Scientist: The target is a DUF2958 domain-containing protein from Gammaproteobacteria: MPAINLAALRNFIPAGELAVIRSCVAGEEGAYFRAKLIEFSERVQTMPKIYEQHGLGTAAVAHLRYFRGDSAWYVIERDTSNEQLQAFGMAALGGYEPELGYINLAELIAAGVELDLHFSPTRLDALEALAA

The starting nanobody, numbered sequentially along its chain, is: EVQLVESGGGVVQPGGSLRLSCAASGFPFSRFAMSWVRQAPGKGPEWVSRIRFDGSRTYYADSVKGRFTISRDNSKNTLYLQMNSLRPEDTALYYCARWDISFGEYDSSSQGTLVTVSS

Modelled complex:
């Protein structure tokens, strides 16, 4: 059965955001937030590792979205093989053309980005950031 | 450890050509966008060119468009800059840099190779 894996989530959800979600589990909307923790626990453990979507171009699937202001970052492949959390993905910085490349998730999280709890796995060519 | 080691610099007459290479190790090179940057004597750094991680798209500063070509061979972890129709104002220290797309900045660079264009 699906289960919450806090150890896995801590690498992908900012600590403050995770604390808020966990406090909401005890409240009136607890079932919704528990379902989100289960959903993202599975996602971060099962999404593609580095190189697993090689050759797919814009048919590659983004599994996580982070945002801050007008900017968003999409994670396509996780790279958790060292102490620094990294990923292959897309950066859609406000006012600029989206760019594919390597993302330092630890630096993003330290800079105060938020994980989008409403984001479902989506092909890159279906994202509005690439509609242009 | 990230390592970027460039080569191919030297002295060349105006109108000549040079090909720079940058050998990469210690990171998944085929997942990073890469750039060439130059610094002329007494001046600040000037971005020259950038290439997408898979080589599918290239970008050039206006000052080098049509004369320089950036390329990469991901099977050899090597970045290249073909410089044609060289001019005295191209004289500079050229180095390669790894592009971090998180905030659109370089996070590692090589030491540089000198290109001198003079008669």
């Amino acid at each position: 059965m699906p289960a919450i894996n806090l150890a896995a989530l801590r690498n992908f959800i900012p600590a403050g955001e995770l604390a808020v979600i966990r406090s909401c589990v005890a409240g009136e909307e607890g079932a919704y937030f528990r379902a989100k923790l289960i959903e993202f626990s599975e996602r971060v453990q099962t999404m593609p590792k580095i190189y697993e979507q090689h050759g797919l171009g814009t048919a590659a699937v983004a599994h996580l979205r982070y945002f801050r202001g007008d900017s968003a970052w999409y994670v396509i492949e996780r790279d958790t093989s060292n102490e620094q959390l990294q990923a292959f993905g897309m950066a859609a910085l406000g006012g600029y053309e989206p760019e594919l490349g390597y993302i330092n998730l630890a630096e993003l999280i330290a800079a105060g980005v938020e994980l989008d709890l409403h984001f479902s796995p989506t092909r890159l060519d279906a994202l509005e950031a690439l509609a242009a | 450890e990230v390592q970027l080691v460039e080569s191919g610099g030297g002295v060349v007459q105006p109108g000549g050509s040079l090909r720079l290479s940058c050998a990469a190790s210690g990171f998944p090179f085929s997942r990073f966008a890469m750039s060439w940057v130059r610094q002329a004597p007494g001046k600040g750094p000037e971005w020259v060119s950038r290439i997408r991680f898979d080589g599918s798209r290239t970008y050039y500063a206006d000052s080098v468009k049509g004369r320089f070509t950036i390329s990469r061979d991901n099977s050899k972890n090597t970045l290249y800059l073909q410089m044609n129709s060289l001019r005295p104002e191209d004289t500079a220290l050229y180095y390669c840099a790894r592009w971090d797309i998180s905030f659109g900045e370089y996070d590692s660079s090589s030491q540089g190779t000198l290109v001198t264009v003079s008669s």

Every structure and outcome here is computed, not measured.

The first step is P28Y. The binder's proline rests against target Y102. What does tyrosine do?

Colleague: It comes out ahead in the prediction and becomes the current lead. Y28 lies against target I50, Y51, D79 and Q86 and hydrogen-bonds to D79, so its longer reach and hydroxyl probably help. Target Y102 also trades contact with binder R31 for binder D100.

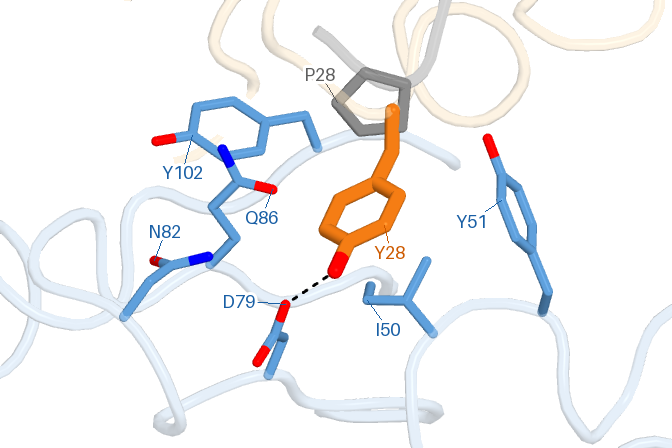
P28Y near target I50, Y51, D79 and Q86, with the old side chain gray, the new one orange and target residues blue. Here and below, any dashes link polar atoms that lie close in one sampled model; the text counts only contacts that most of the models share.

Scientist: Next come R31E, F32S and F103L. R31 touches target Y51 and F88, salt-bridges to E77 and shares a backbone hydrogen bond with Y102. F32 meets target Y102, and F103 meets target W73, E107, L108 and A111.

Colleague: Predicted binding is far weaker, with no reliable placement of the binder. Glutamate may repel target E77, and two aromatic rings are gone, but these effects can't be separated.

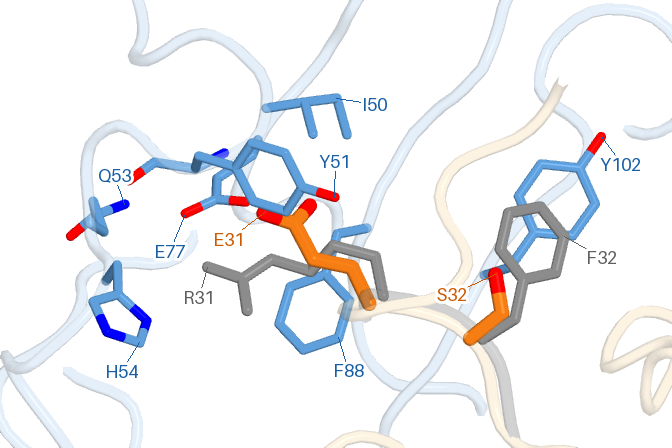
R31E and F32S, laid onto the earlier pose, near target Y51, E77, F88 and Y102.

Scientist: What about F29Y, R98A and I101V? F29 grazes target Y51, and R98 grazes target Q86 and Y102. I101 nestles among target M90, A91 and E99 through I103, with a backbone hydrogen bond to Y102.

Colleague: That variant falls far behind in the prediction, and its position is uncertain. Shortening I101 might loosen its fit against the target's strands, though either other swap could be responsible.

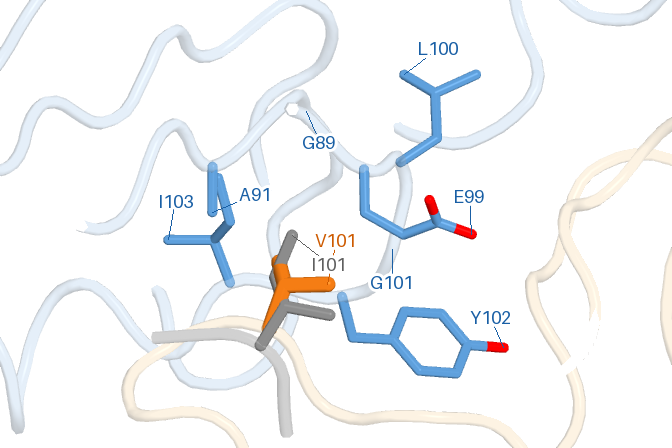
I101V beside target A91, L100, G101 and Y102.

Scientist: And F29L alone, replacing the ring that brushes target Y51?

Colleague: The modelled interface deteriorates. L29 makes no lasting contact. Binder Y59 gains target E97, but binder Y28 loses target I50, and the hydrogen bonds from binder S30 and R31 to target Y51 and Y102 disappear. Phenylalanine may brace its own loop.

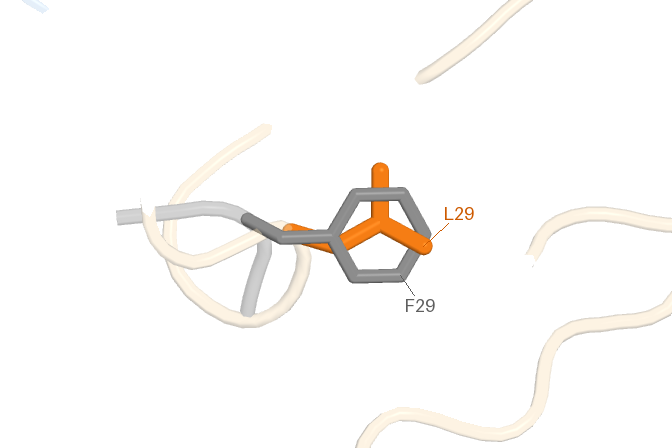
F29L, with the old binder laid onto the new pose and no target residue close enough to draw.

Scientist: This step is I101R, at the isoleucine lying against the target strands around A91 and G101.

Colleague: It is predicted to destabilize the complex greatly, and no convincing arrangement emerges. A long, charged side chain probably can't fit where the compact, hydrophobic one sits.

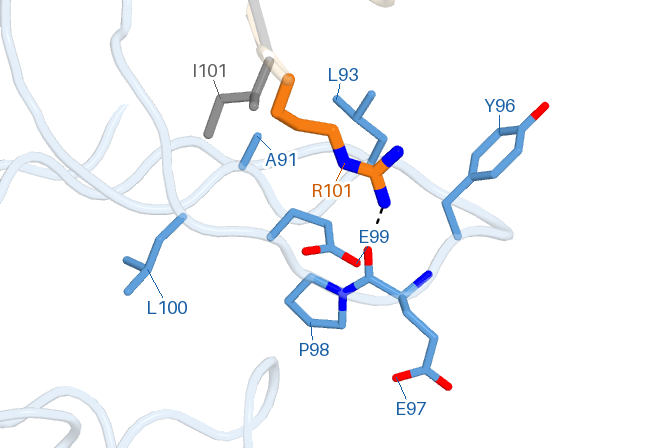
I101R near target A91, L93, E97 and E99.

Scientist: How does S30V fare? The serine hydrogen-bonds to target Y51.

Colleague: It is predicted to bind worse. Valine still touches target Y51, and binder S102 picks up target L108, but that packing apparently doesn't repay the lost hydrogen bond.

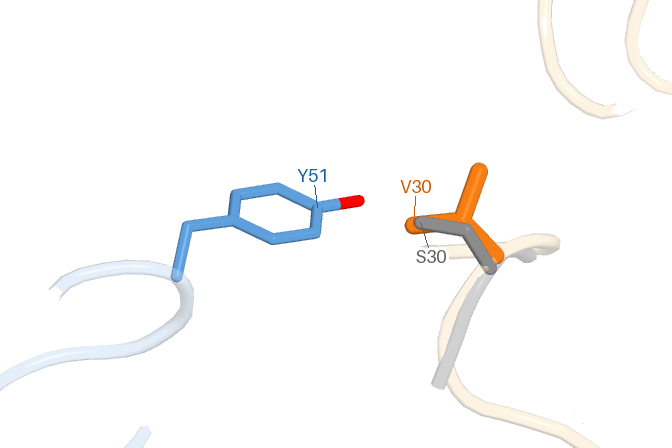
S30V beside target Y51.

Scientist: Now take R31Y, F32I and I101V. R31 pairs with target E77, F32 leans on target Y102, and I101 covers the target's strands.

Colleague: Predicted binding is much weaker, leaving no trustworthy contacts to read. I101V again accompanies a large setback, which makes it a suspect, but it isn't tested alone.

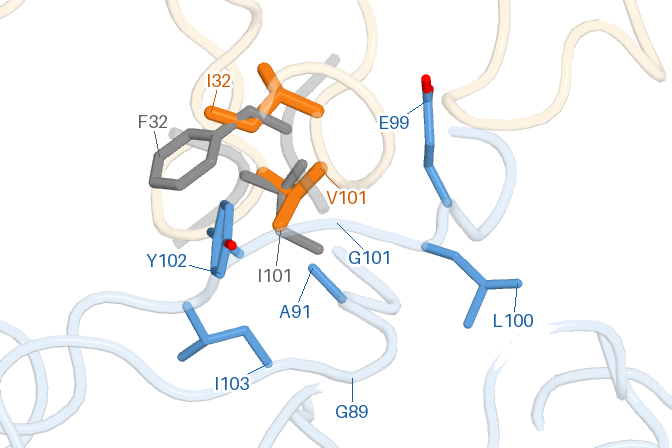
I101V and F32I with target A91, G101, Y102 and I103.

Scientist: What happens with G26A, Y28H and R98N? G26 skims target Q84, Y28 contacts target I50, Y51, D79 and Q86, and R98 skims target Q86 and Y102.

Colleague: The design comes out behind in the prediction. H28 touches and hydrogen-bonds to target Y51 only, while A26 and N98 hold no steady contact. Binder W99 loses its hydrogen bond to target E99, and binder E105 no longer sits close to target E107. Reduced coverage at position 28 plausibly contributes.

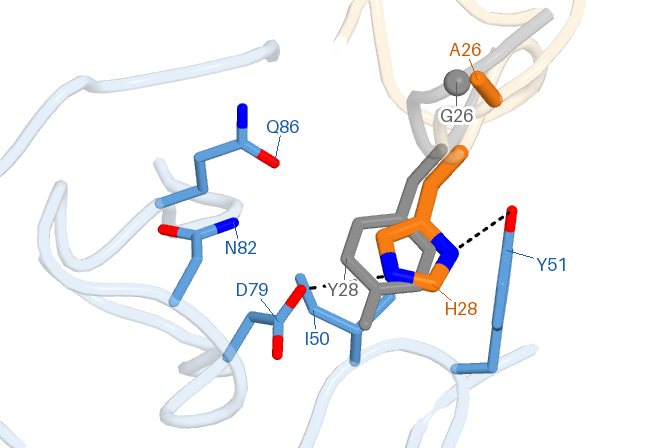
Y28H and G26A near target I50, Y51, D79 and Q86.

Scientist: Then come G26Y, F32M and S102I. G26 just reaches target Q84, and F32 touches target Y102. S102 hydrogen-bonds through its backbone to target W73, and also bonds to the backbone of target N104.

Colleague: The modelled interface deteriorates sharply, with no dependable binding position. Isoleucine may crowd a spot suited to a small polar residue, though the blame could be shared.

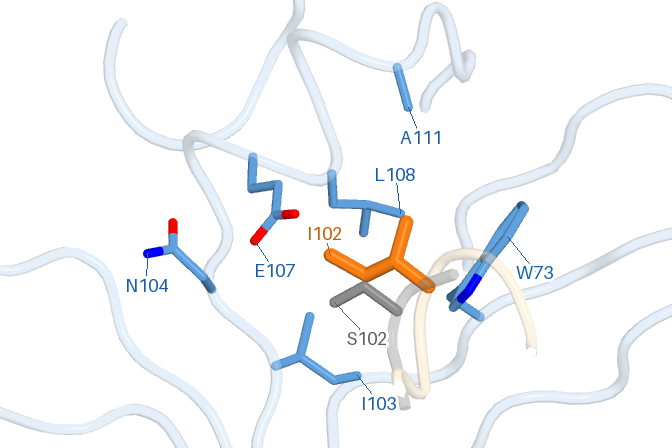
S102I among target W73, I103, N104 and L108.

Scientist: What does Y28T do? That tyrosine spans target I50, Y51, D79 and Q86.

Colleague: It is predicted to destabilize the complex. Threonine only grazes target Y51 and Y102. Binder R31 regains packing against target Y102 as binder D100 loses it, and binder I101 loses target M90 and its backbone bond to Y102. Like proline and histidine, threonine seems too short to cover this patch.

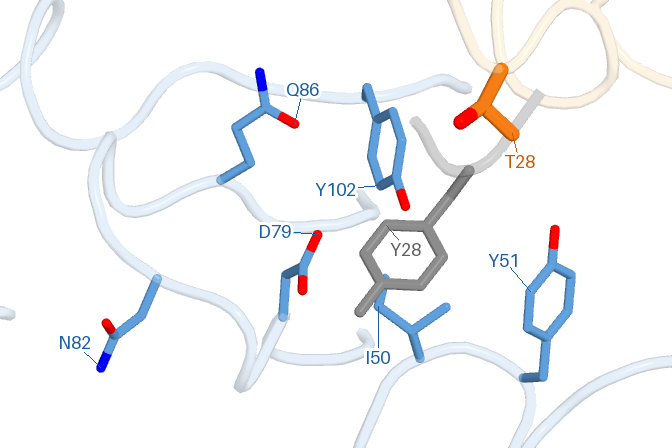
Y28T near target I50, Y51, D79 and Y102.

Scientist: And D107A? This binder aspartate lightly touches target Y102.

Colleague: Predicted binding is essentially unchanged, so the current lead stays. Alanine has no persistent contact, and binder F103 stops packing against target E107. The aspartate appears to contribute little.

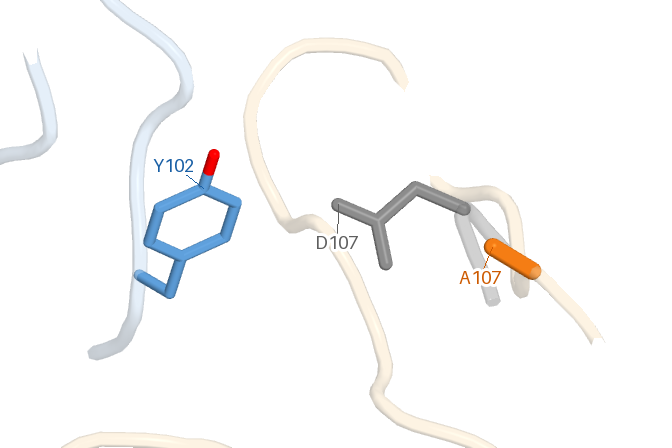
D107A near target Y102.

Scientist: The next step combines Y28L, D100Y and S102L. Y28 hydrogen-bonds to target D79, D100 touches target Y102 near the like-charged target E107, and S102 bonds to target W73 and N104.

Colleague: It is predicted to bind far worse, and where it would sit is unclear. Both leucines remove hydroxyls, which could matter, but the effect of D100Y can't be read separately.

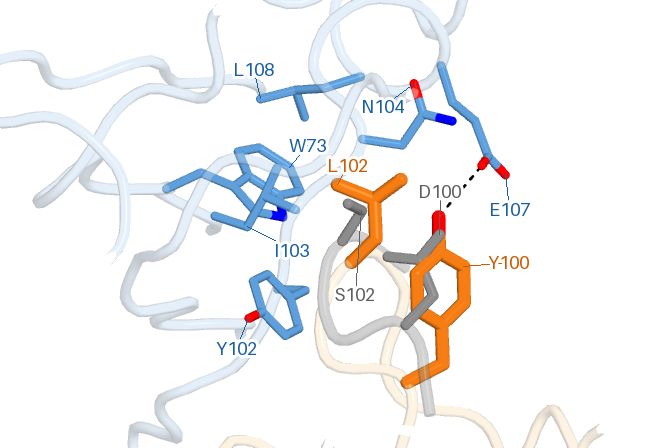
S102L and D100Y near target W73, Y102, N104 and E107.

Scientist: What about R31Y, R57K and D100F? R31 salt-bridges to target E77 and touches Y51 and F88. R57 has no stable contact in the current lead, and D100 sits by target Y102 and E107.

Colleague: Predicted binding is far stronger, and this becomes the current lead. Y31 contacts target I50, Y51, E77, F88 and Y102, hydrogen-bonding to E77. K57 forms a salt bridge with target E97, and F100 lies against target Q86, Y102 and N104. Binder W99 loses its hydrogen bond to target E99. Trading an acid near target E107 for a ring may relieve repulsion and add packing, but this step isolates no swap.

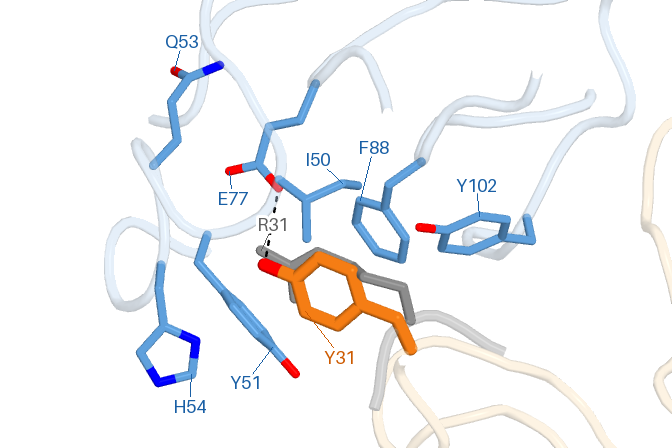
R31Y among target I50, Y51, E77, F88 and Y102.

Scientist: Now consider Y31I, I101F and E105Q. Y31 bonds to target E77 amid aromatic neighbours, I101 lies on the target's strands, and E105 brushes target N104 and E107.

Colleague: The variant lands far behind in the prediction, without a credible bound arrangement. Phenylalanine may be too bulky at 101, consistent with the arginine result, though the other swaps could contribute.

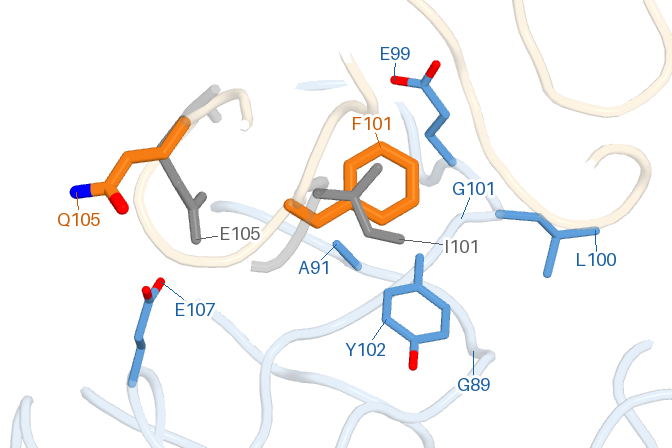
I101F and E105Q near target A91, G101, Y102 and E107.

Scientist: And Y31R alone? The tyrosine touches target I50, Y51, E77, F88 and Y102.

Colleague: The two come out about level in the prediction, so Y31 stays. Arginine keeps target Y51, F88 and Y102 and salt-bridges to E77. Either side chain can apparently lie against rings while bonding to the acid. The earlier gain therefore probably comes from R57K, D100F or both.

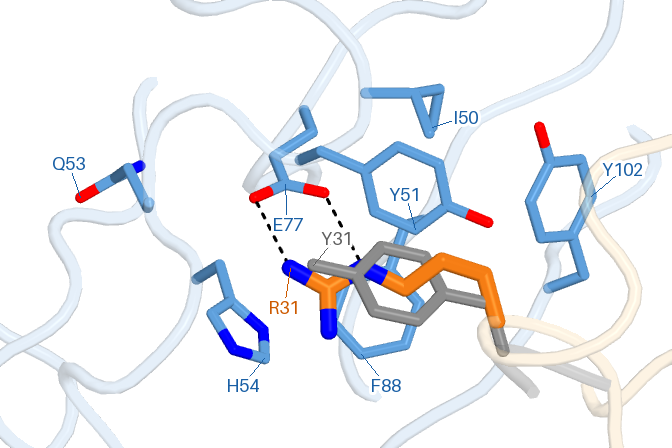
Y31R beside target Y51, E77, F88 and Y102.

Scientist: Which design is best overall?

Colleague: The one carrying P28Y, R31Y, R57K and D100F, which has a confidently modelled interface and is predicted to bind far better than the start: EVQLVESGGGVVQPGGSLRLSCAASGFYFSYFAMSWVRQAPGKGPEWVSRIRFDGSKTYYADSVKGRFTISRDNSKNTLYLQMNSLRPEDTALYYCARWFISFGEYDSSSQGTLVTVSS

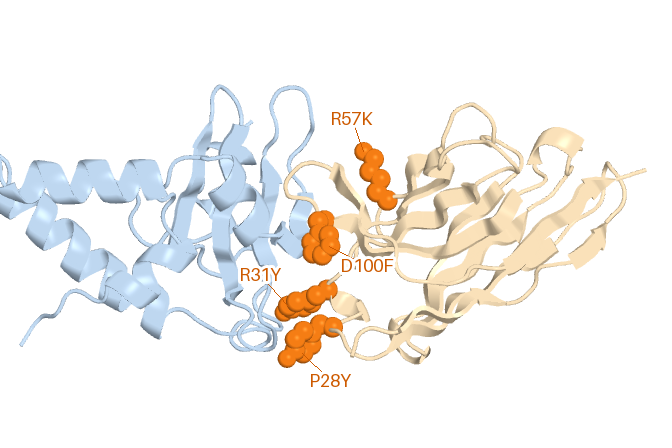
The whole final complex, with the target pale blue, the binder pale orange and side chains that differ from the start as orange spheres.

Scientist: So what does this target want from a binder?

Colleague: The predictions favor isoleucine at binder position 101 against the target's strands, and tyrosine at 28 over target I50 and Y51, although its bond to target D79 is absent from the final model. They favor serine at 30 for bonding to target Y51, phenylalanine at 29, probably as loop support, and tyrosine or arginine at 31 facing target E77.

Binder F100 against target Y102 and binder K57 beside target E97 are supported as a pair. Binder F32 on target Y102, and the binder's small, polar S102 and aromatic F103 by target W73, look worth keeping, though they change only alongside other swaps.

The predictions argue against arginine at 101, smaller residues at 28, leucine at 29 and valine at 30. With less certainty, they also discourage resizing I101, adding bulk at 102, and placing acids opposite target E77 or E107.